# A minibinder against a Paenibacillus DUF86 protein

The surface this binder covers is mostly helical, with aliphatic and aromatic side chains bordered by charged ones and a C-terminal loop at one end. It belongs to a DUF86 domain-containing protein from Paenibacillus. The 80-residue binder meets it mainly through its N-terminal loop and helices 1 and 3.

Target sequence: MIFSRIVDNFQYLVSLIREILVVKPEILHNKQPTILIEQILKADSIDALLKETIESKVSELSNKGFGNIEEWCISKGIPLAVDKEDKMKIVESIAIRNIIVHNRCIVDEKYIKAVPDSKFLVGSLRELEVNDLYNMINTLTKLVTETDNKSIEKFSLTRTKINKEEF

Starting binder: RKLKYLTFKLLKELYESIKEAIEYLDEEFDDDDDDEIKELVRRMKKAAEEAEDTDDPDAYRAFFRKVQRLFEELIERLRQ

Structure prediction before any mutation:
Amino acid sequence: MIFSRIVDNFQYLVSLIREILVVKPEILHNKQPTILIEQILKADSIDALLKETIESKVSELSNKGFGNIEEWCISKGIPLAVDKEDKMKIVESIAIRNIIVHNRCIVDEKYIKAVPDSKFLVGSLRELEVNDLYNMINTLTKLVTETDNKSIEKFSLTRTKINKEEF
Amino acid sequence: RKLKYLTFKLLKELYESIKEAIEYLDEEFDDDDDDEIKELVRRMKKAAEEAEDTDDPDAYRAFFRKVQRLFEELIERLRQ
């Protein structure tokens, strides 16, 4: 269970996008929103339809590389806080997560394609180092906190104290 | 619509993830390691305790900044 949350860094990106879409679903608007009547009639509620629409978009984005997700966010005005150096670290973190989940931590060709400067060779174990943990934490902290601040400012949102019992 | 769930919920989830990472560091470094490395990890653990159960997003942000600086110092010490 060690590393399980921080290594699953892609989940934070997906969660960040999903929470933004929950607050501002207008981002999903296209030029010709033509589907609503049949889907409304089939849905248990408007909230269920919205949730399904958000999750469908999140799933679609999840099948794309980070660069495509970043471009989509820019095109939709989502102020994703990622500089160039952080992007490279995020891409490597995702590649590490993928071989942990799918290839028993063994470097494959897909990893090398994502991380061409890798000091780890195909077929070797990608040992997690403390510096990898630092890079994951540093980039996730910046991604979450800075994008949250930028979103609040861009959309003129107000922070509200949270009572745990009410929420 | 107000953005209180994005601000607090994600900060809390990130706090829990960083707390888990700090627990890993505490297990990774034992009595054979440099006393300053152990002290840096102890300070990270104390920072996590100070932010536990907060209802203030700024307390989470202060925790993140503190851990980031302590962790950076830890990395520099490991490189020697």

All structures, and whether each change helps or hurts binding, are computed predictions that no measurement has confirmed. Each trial mutates the running best, initially the starting binder.

## The N-terminal loop and helix 1

Trial 1, L3H/L10A, outperforms the starting binder in silico. Binder Leu3 rests against target Val23 and Leu157, whereas His3 makes a backbone hydrogen bond with target Thr158. Binder Leu10 lies across target Ser15, Leu16 and Glu19, which Ala10 only grazes. The smaller side chain may let helix 1 settle, since binder Glu20 gains a salt bridge to target Arg5, but neither mutation is isolated. Both carry forward.

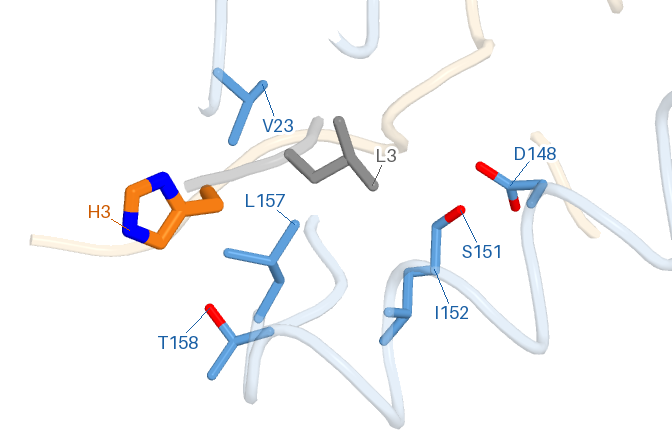
L3H near target Val23, Leu157 and Thr158, with the old side chain gray, the new one orange and target residues blue. Each close-up shows one of several predicted models, with close polar atoms joined by dashes; the text follows the consensus of the predictions, so the two can differ.

Trial 2, I18T/F29Y, is expected to bind more weakly than the running best. Binder Ile18 makes a hydrophobic contact with target Ile137 that the smaller, polar threonine scarcely maintains. Either ring at binder position 29 reaches target Val130, so position 18 is the likelier cause.

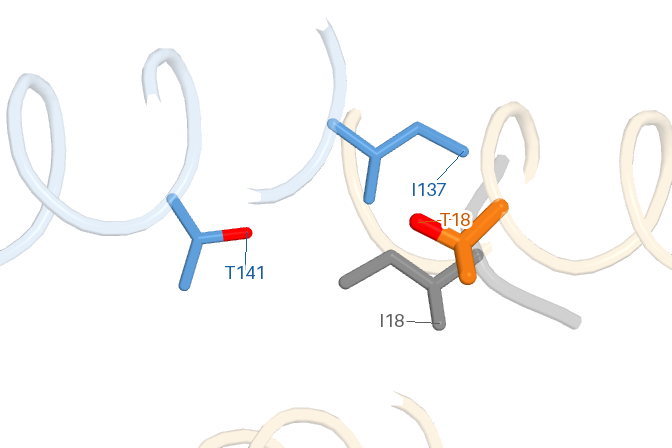
I18T beside target Ile137 and Thr141.

With I18D/L74A, trial 3 underperforms the running best in silico. Binder Asp18 only brushes target Ile137 and Thr141, and a carboxylate is probably costly to desolvate beside an isoleucine. Binder Leu74 has just a marginal contact with target Val130, which alanine gives up.

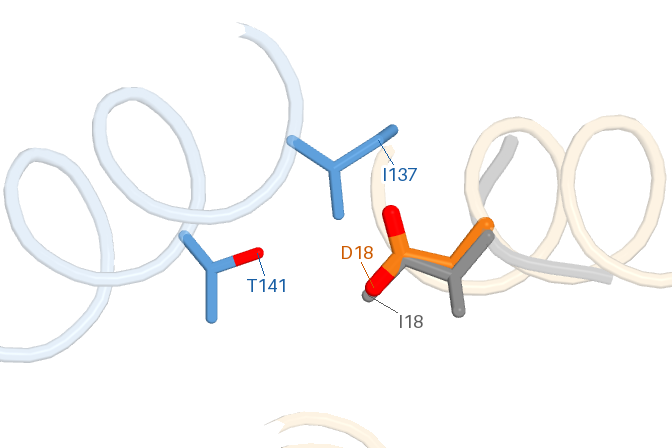
I18D beside target Ile137 and Thr141.

Trial 4 introduces F8L/E13D and is less likely to bind, by the model. Binder Phe8 leans on target Ile162, while leucine finds no steady partner. Binder Asp13 keeps the glutamate's hydrogen bond to target Ser15 and its contact with Tyr12, but loses the backbone hydrogen bond to that tyrosine. Reduced reach at either site could be responsible.

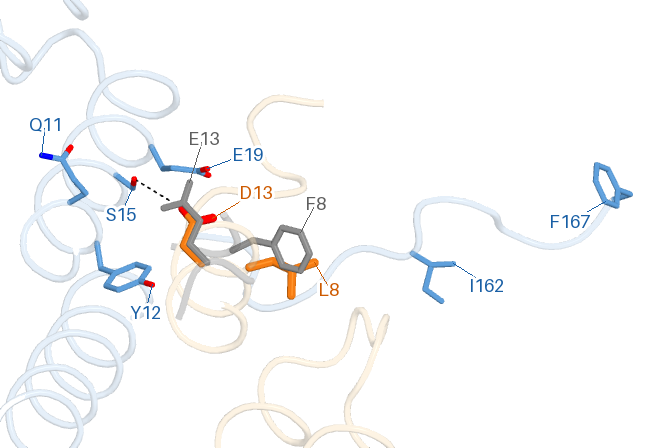
F8L/E13D with target Tyr12, Ser15, Ile162 and Phe167.

K9A/A21L, in trial 5, gives a weaker predicted binder. Binder Ala9 removes a positive charge near target Arg18 and adds a backbone hydrogen bond with target Glu19. Binder Leu21 trades the alanine's contact with target Leu133 for Ile6 and Ile137. These look reasonable locally, but distant contacts disappear, including binder Lys4 with target Thr160, so the extra bulk may disturb how the helix sits.

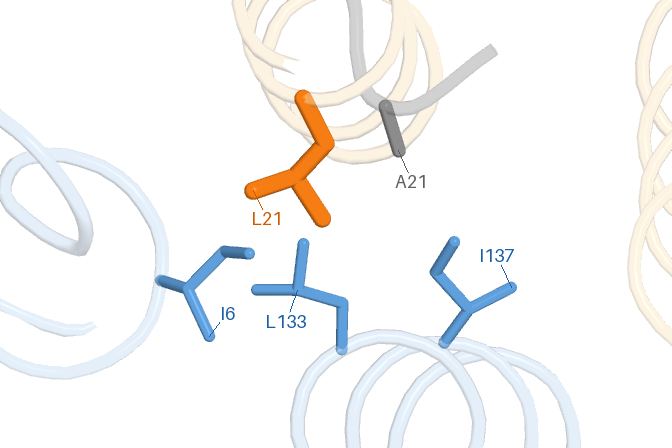
A21L among target Ile6, Leu133 and Ile137.

## The N-terminal loop and helix 3

Trial 6, L6S/I75V, is more likely to bind than the running best, by the model. Binder Ser6 gives up the leucine's contact with target Leu157 and its backbone hydrogen bond to target Asp148. Binder Val75 keeps target Asn131 and Tyr134 but loses Val130. The gain probably comes from an accompanying shift in pose, which brings binder His3 against target Val22 and binder Tyr5 against target Glu19 and Ile20. Both mutations are kept.

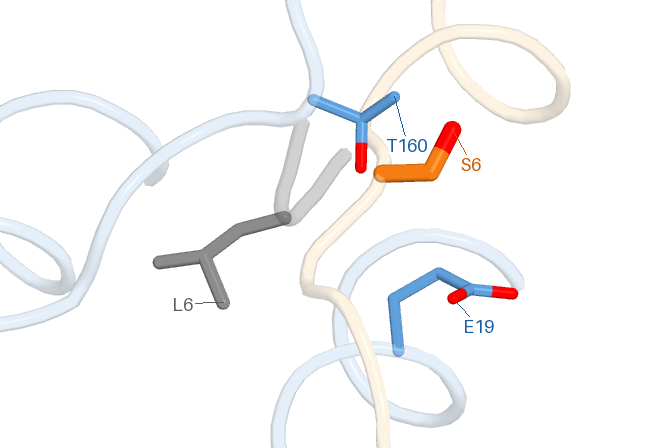
L6S near target Glu19 and Thr160, with the old binder laid onto the new pose.

In trial 7, A21S/E72Y performs about level with the running best in silico and is not kept. Binder Ser21 loosens the alanine's contact with target Ile137, while binder Tyr72 lies against target Tyr134 as the glutamate does. The added ring finds no new partner.

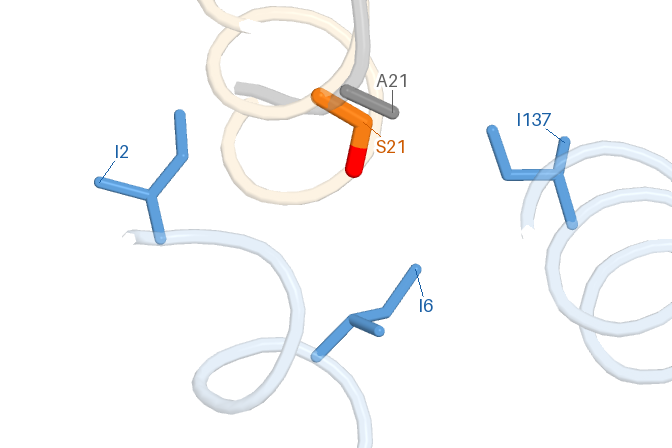
A21S near target Ile2, Ile6 and Ile137.

Trial 8 brings Y5N/F64W, and weaker binding is expected. Binder Tyr5 nestles among target Glu19, Ile20, Val23, Ile152, Leu157 and Arg159, hydrogen-bonds to target Asp148 and pairs backbones with target Thr160. Asparagine only skims this pocket, and the pose shifts. Binder Trp64 extends the phenylalanine's contact with target Thr141 to Tyr134, Ile137 and Asn138, apparently without making up the loss.

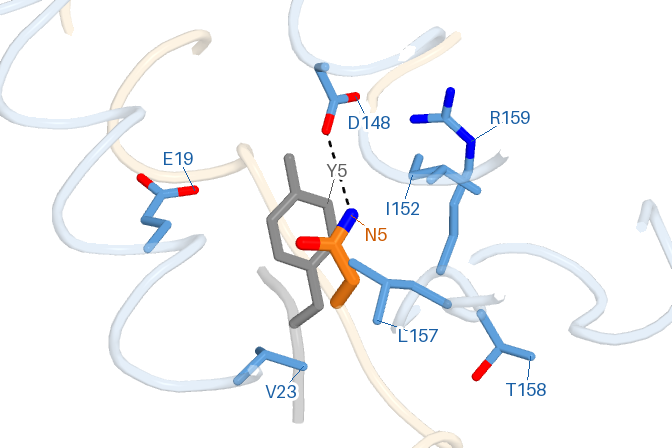
Y5N among target Glu19, Val23, Asp148, Ile152 and Leu157.

Trial 9, Y5E/D55E, underperforms by a wide margin in silico. Binder Glu5 holds none of the tyrosine's contacts, and the pose moves again. A carboxylate seems poorly suited to a hydrophobic pocket flanked by target Glu19 and Asp148. Binder position 55 loses only a glancing contact with target Asn163, so suspicion falls mainly on position 5.

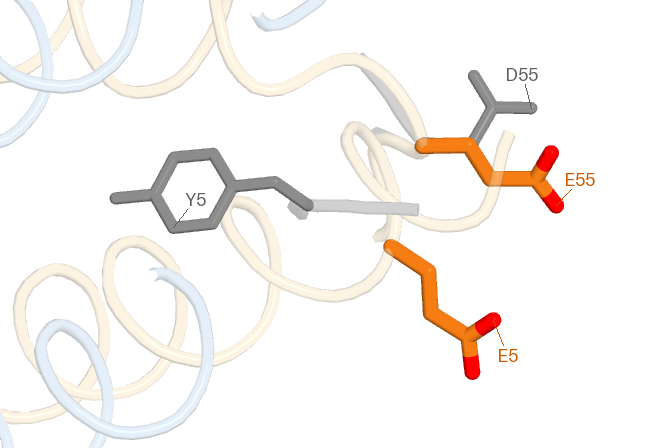
Y5E/D55E, with the old binder laid onto the new pose and no target residue close enough to draw.

R61E/V75P, in trial 10, is about as likely to bind as the running best, by the model, and is not adopted. Binder Arg61 forms a salt bridge with target Asp148 but sits near target Arg159; glutamate loses the bridge and exchanges one repulsion for another. Binder Pro75 lets go of target Asn131 and Tyr134, although binder Arg79 and Glu72 gain hydrogen bonds to them, which may compensate.

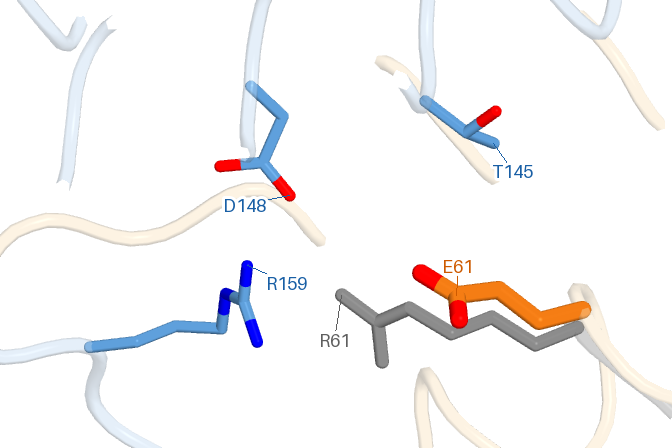
R61E near target Thr145, Asp148 and Arg159.

## Along the face of helix 1

Trial 11, L14I/L25A, is expected to be a much weaker binder. Binder Leu14 fits among target Tyr12, Leu140, Thr141 and Val144, while isoleucine, branching nearer the backbone, retains only Tyr12 and Val144. Binder Ala25 loses the leucine's hold on target Val130 and Leu133. Hydrophobic contact thins at separate points along the helix, and both may contribute.

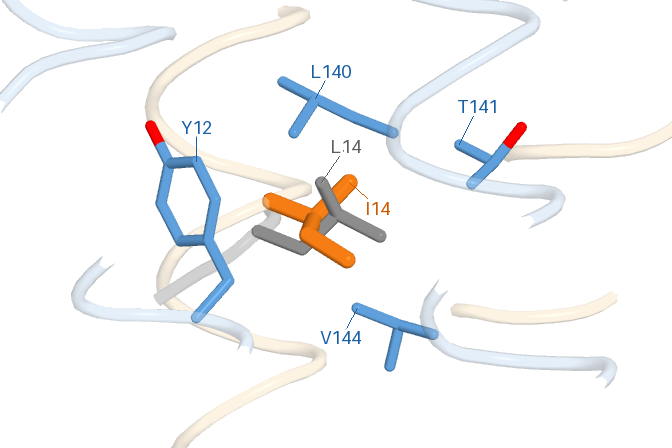
L14I among target Tyr12, Leu140, Thr141 and Val144.

With T7S/S17E, trial 12 outperforms the running best in silico. Binder Ser17 contacts target Ile6; the longer glutamate also reaches target Tyr12 and forms a salt bridge with target Arg5. Binder Ser7 hydrogen-bonds to target Asp148, where the threonine simply rests against Asp148 and Arg159. Either polar pairing could explain the gain, and both mutations carry forward.

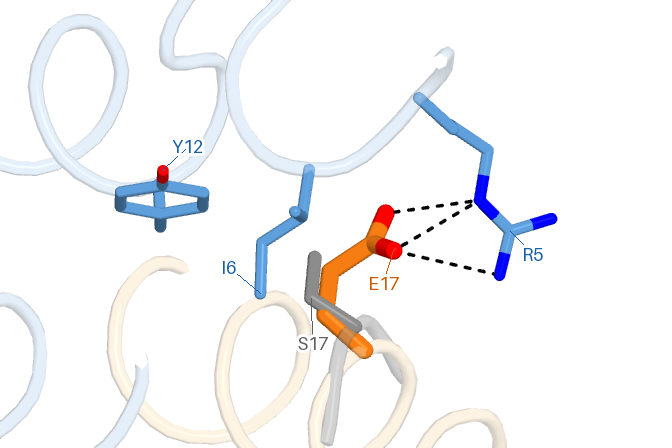
S17E beside target Arg5, Ile6 and Tyr12.

Trial 13, S6Q/L14I, is less likely to bind than the new running best, by the model. Binder Gln6 loses the serine's contact with target Asn163, and binder Ile14 again misses target Leu140, though it keeps Thr141 this time. The repeated loss suggests that leucine's shape matters, but L14I is never tested alone.

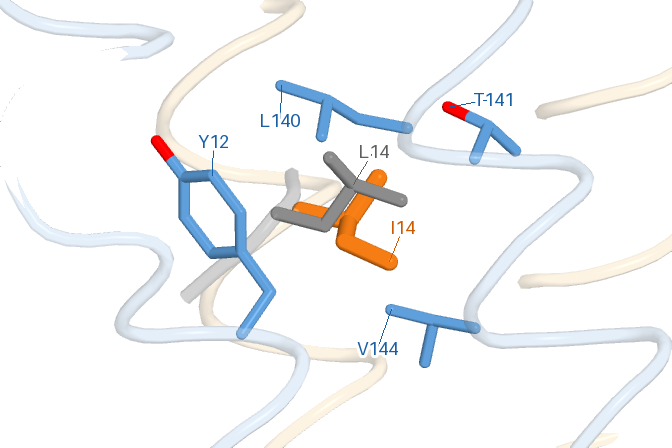
L14I with target Tyr12, Leu140, Thr141 and Val144.

In trial 14, A10P/R79K leaves predicted binding essentially unchanged and is not retained. Binder Pro10 keeps the alanine's contacts with target Ser15 and Leu16 and adds Glu19. Proline is compact, and may be tolerated because it lies early in the helix. Binder Lys79 loses only the arginine's faint contact with target Asn131.

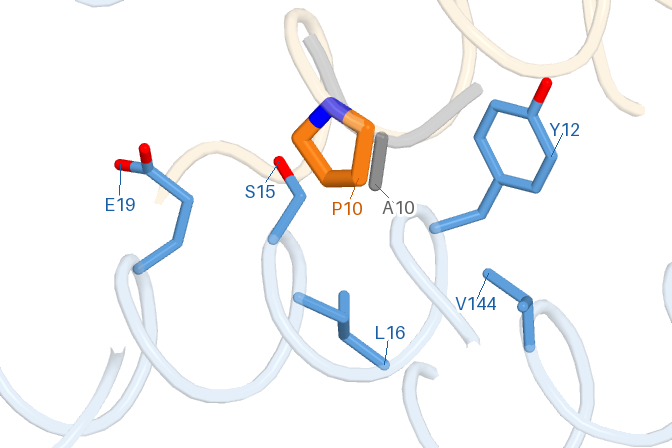
A10P near target Ser15, Leu16 and Glu19.

Trial 15, K4F/A10R, is far less likely to bind, by the model. Binder Phe4 meets target Thr158 and Thr160 just as the lysine does. Binder Arg10 adds a salt bridge to target Asp148 and a hydrogen bond to target Ser15, while binder Glu13 loses its own bond to that serine. The contacts alone do not explain so large a drop; crowding a long, charged side chain into the alanine's space may.

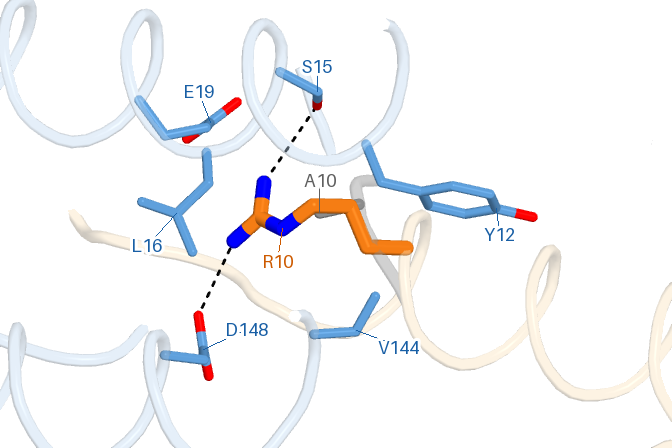
A10R among target Ser15, Leu16, Glu19 and Asp148.

## The whole interface

The best design overall comes from trial 12 and carries L3H/L6S/T7S/L10A/S17E/I75V. It far outperforms the starting binder in silico, and its interface is predicted with confidence.

Final binder: RKHKYSSFKALKELYEEIKEAIEYLDEEFDDDDDDEIKELVRRMKKAAEEAEDTDDPDAYRAFFRKVQRLFEELVERLRQ

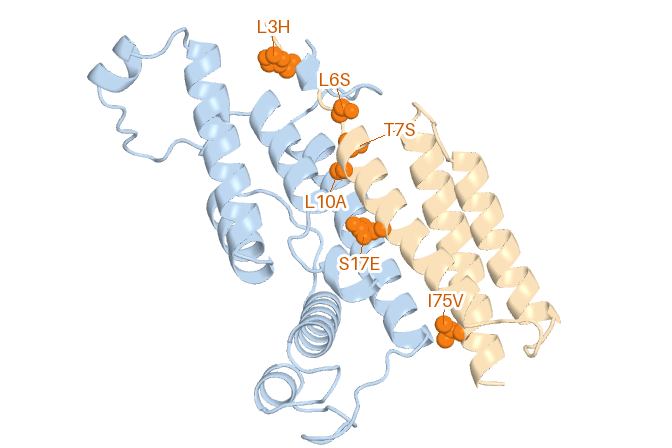
The final complex, with the target pale blue, the binder pale orange and side chains that differ from the start as orange spheres.

Because the mutations come in pairs, preferences at single positions remain inferences. The predictions favor a tyrosine at binder position 5, with its ring among target Ile20, Val23, Ile152 and Leu157 and a hydrogen bond to target Asp148. They also favor a hydrophobic stripe on helix 1: binder Leu14 reaching target Leu140, binder Ile18 on target Ile137, and binder Leu25 on target Val130 and Leu133. Binder Phe71 covers the same patch from helix 3, though it is never varied.

Around that core, the favored binder has compact residues at positions 10 and 21, serine at 6, a serine at 7 bonding to target Asp148, and glutamates at 17 and 20 facing target Arg5. Binder positions 61, 72 and 75 appear more tolerant. The predictions argue against replacing the binder's Tyr5 with a smaller polar or acidic residue, making position 18 polar, putting isoleucine at 14, shortening 8 and 13 together, trimming 25, or placing long side chains at 10 and 21, even when they add contacts.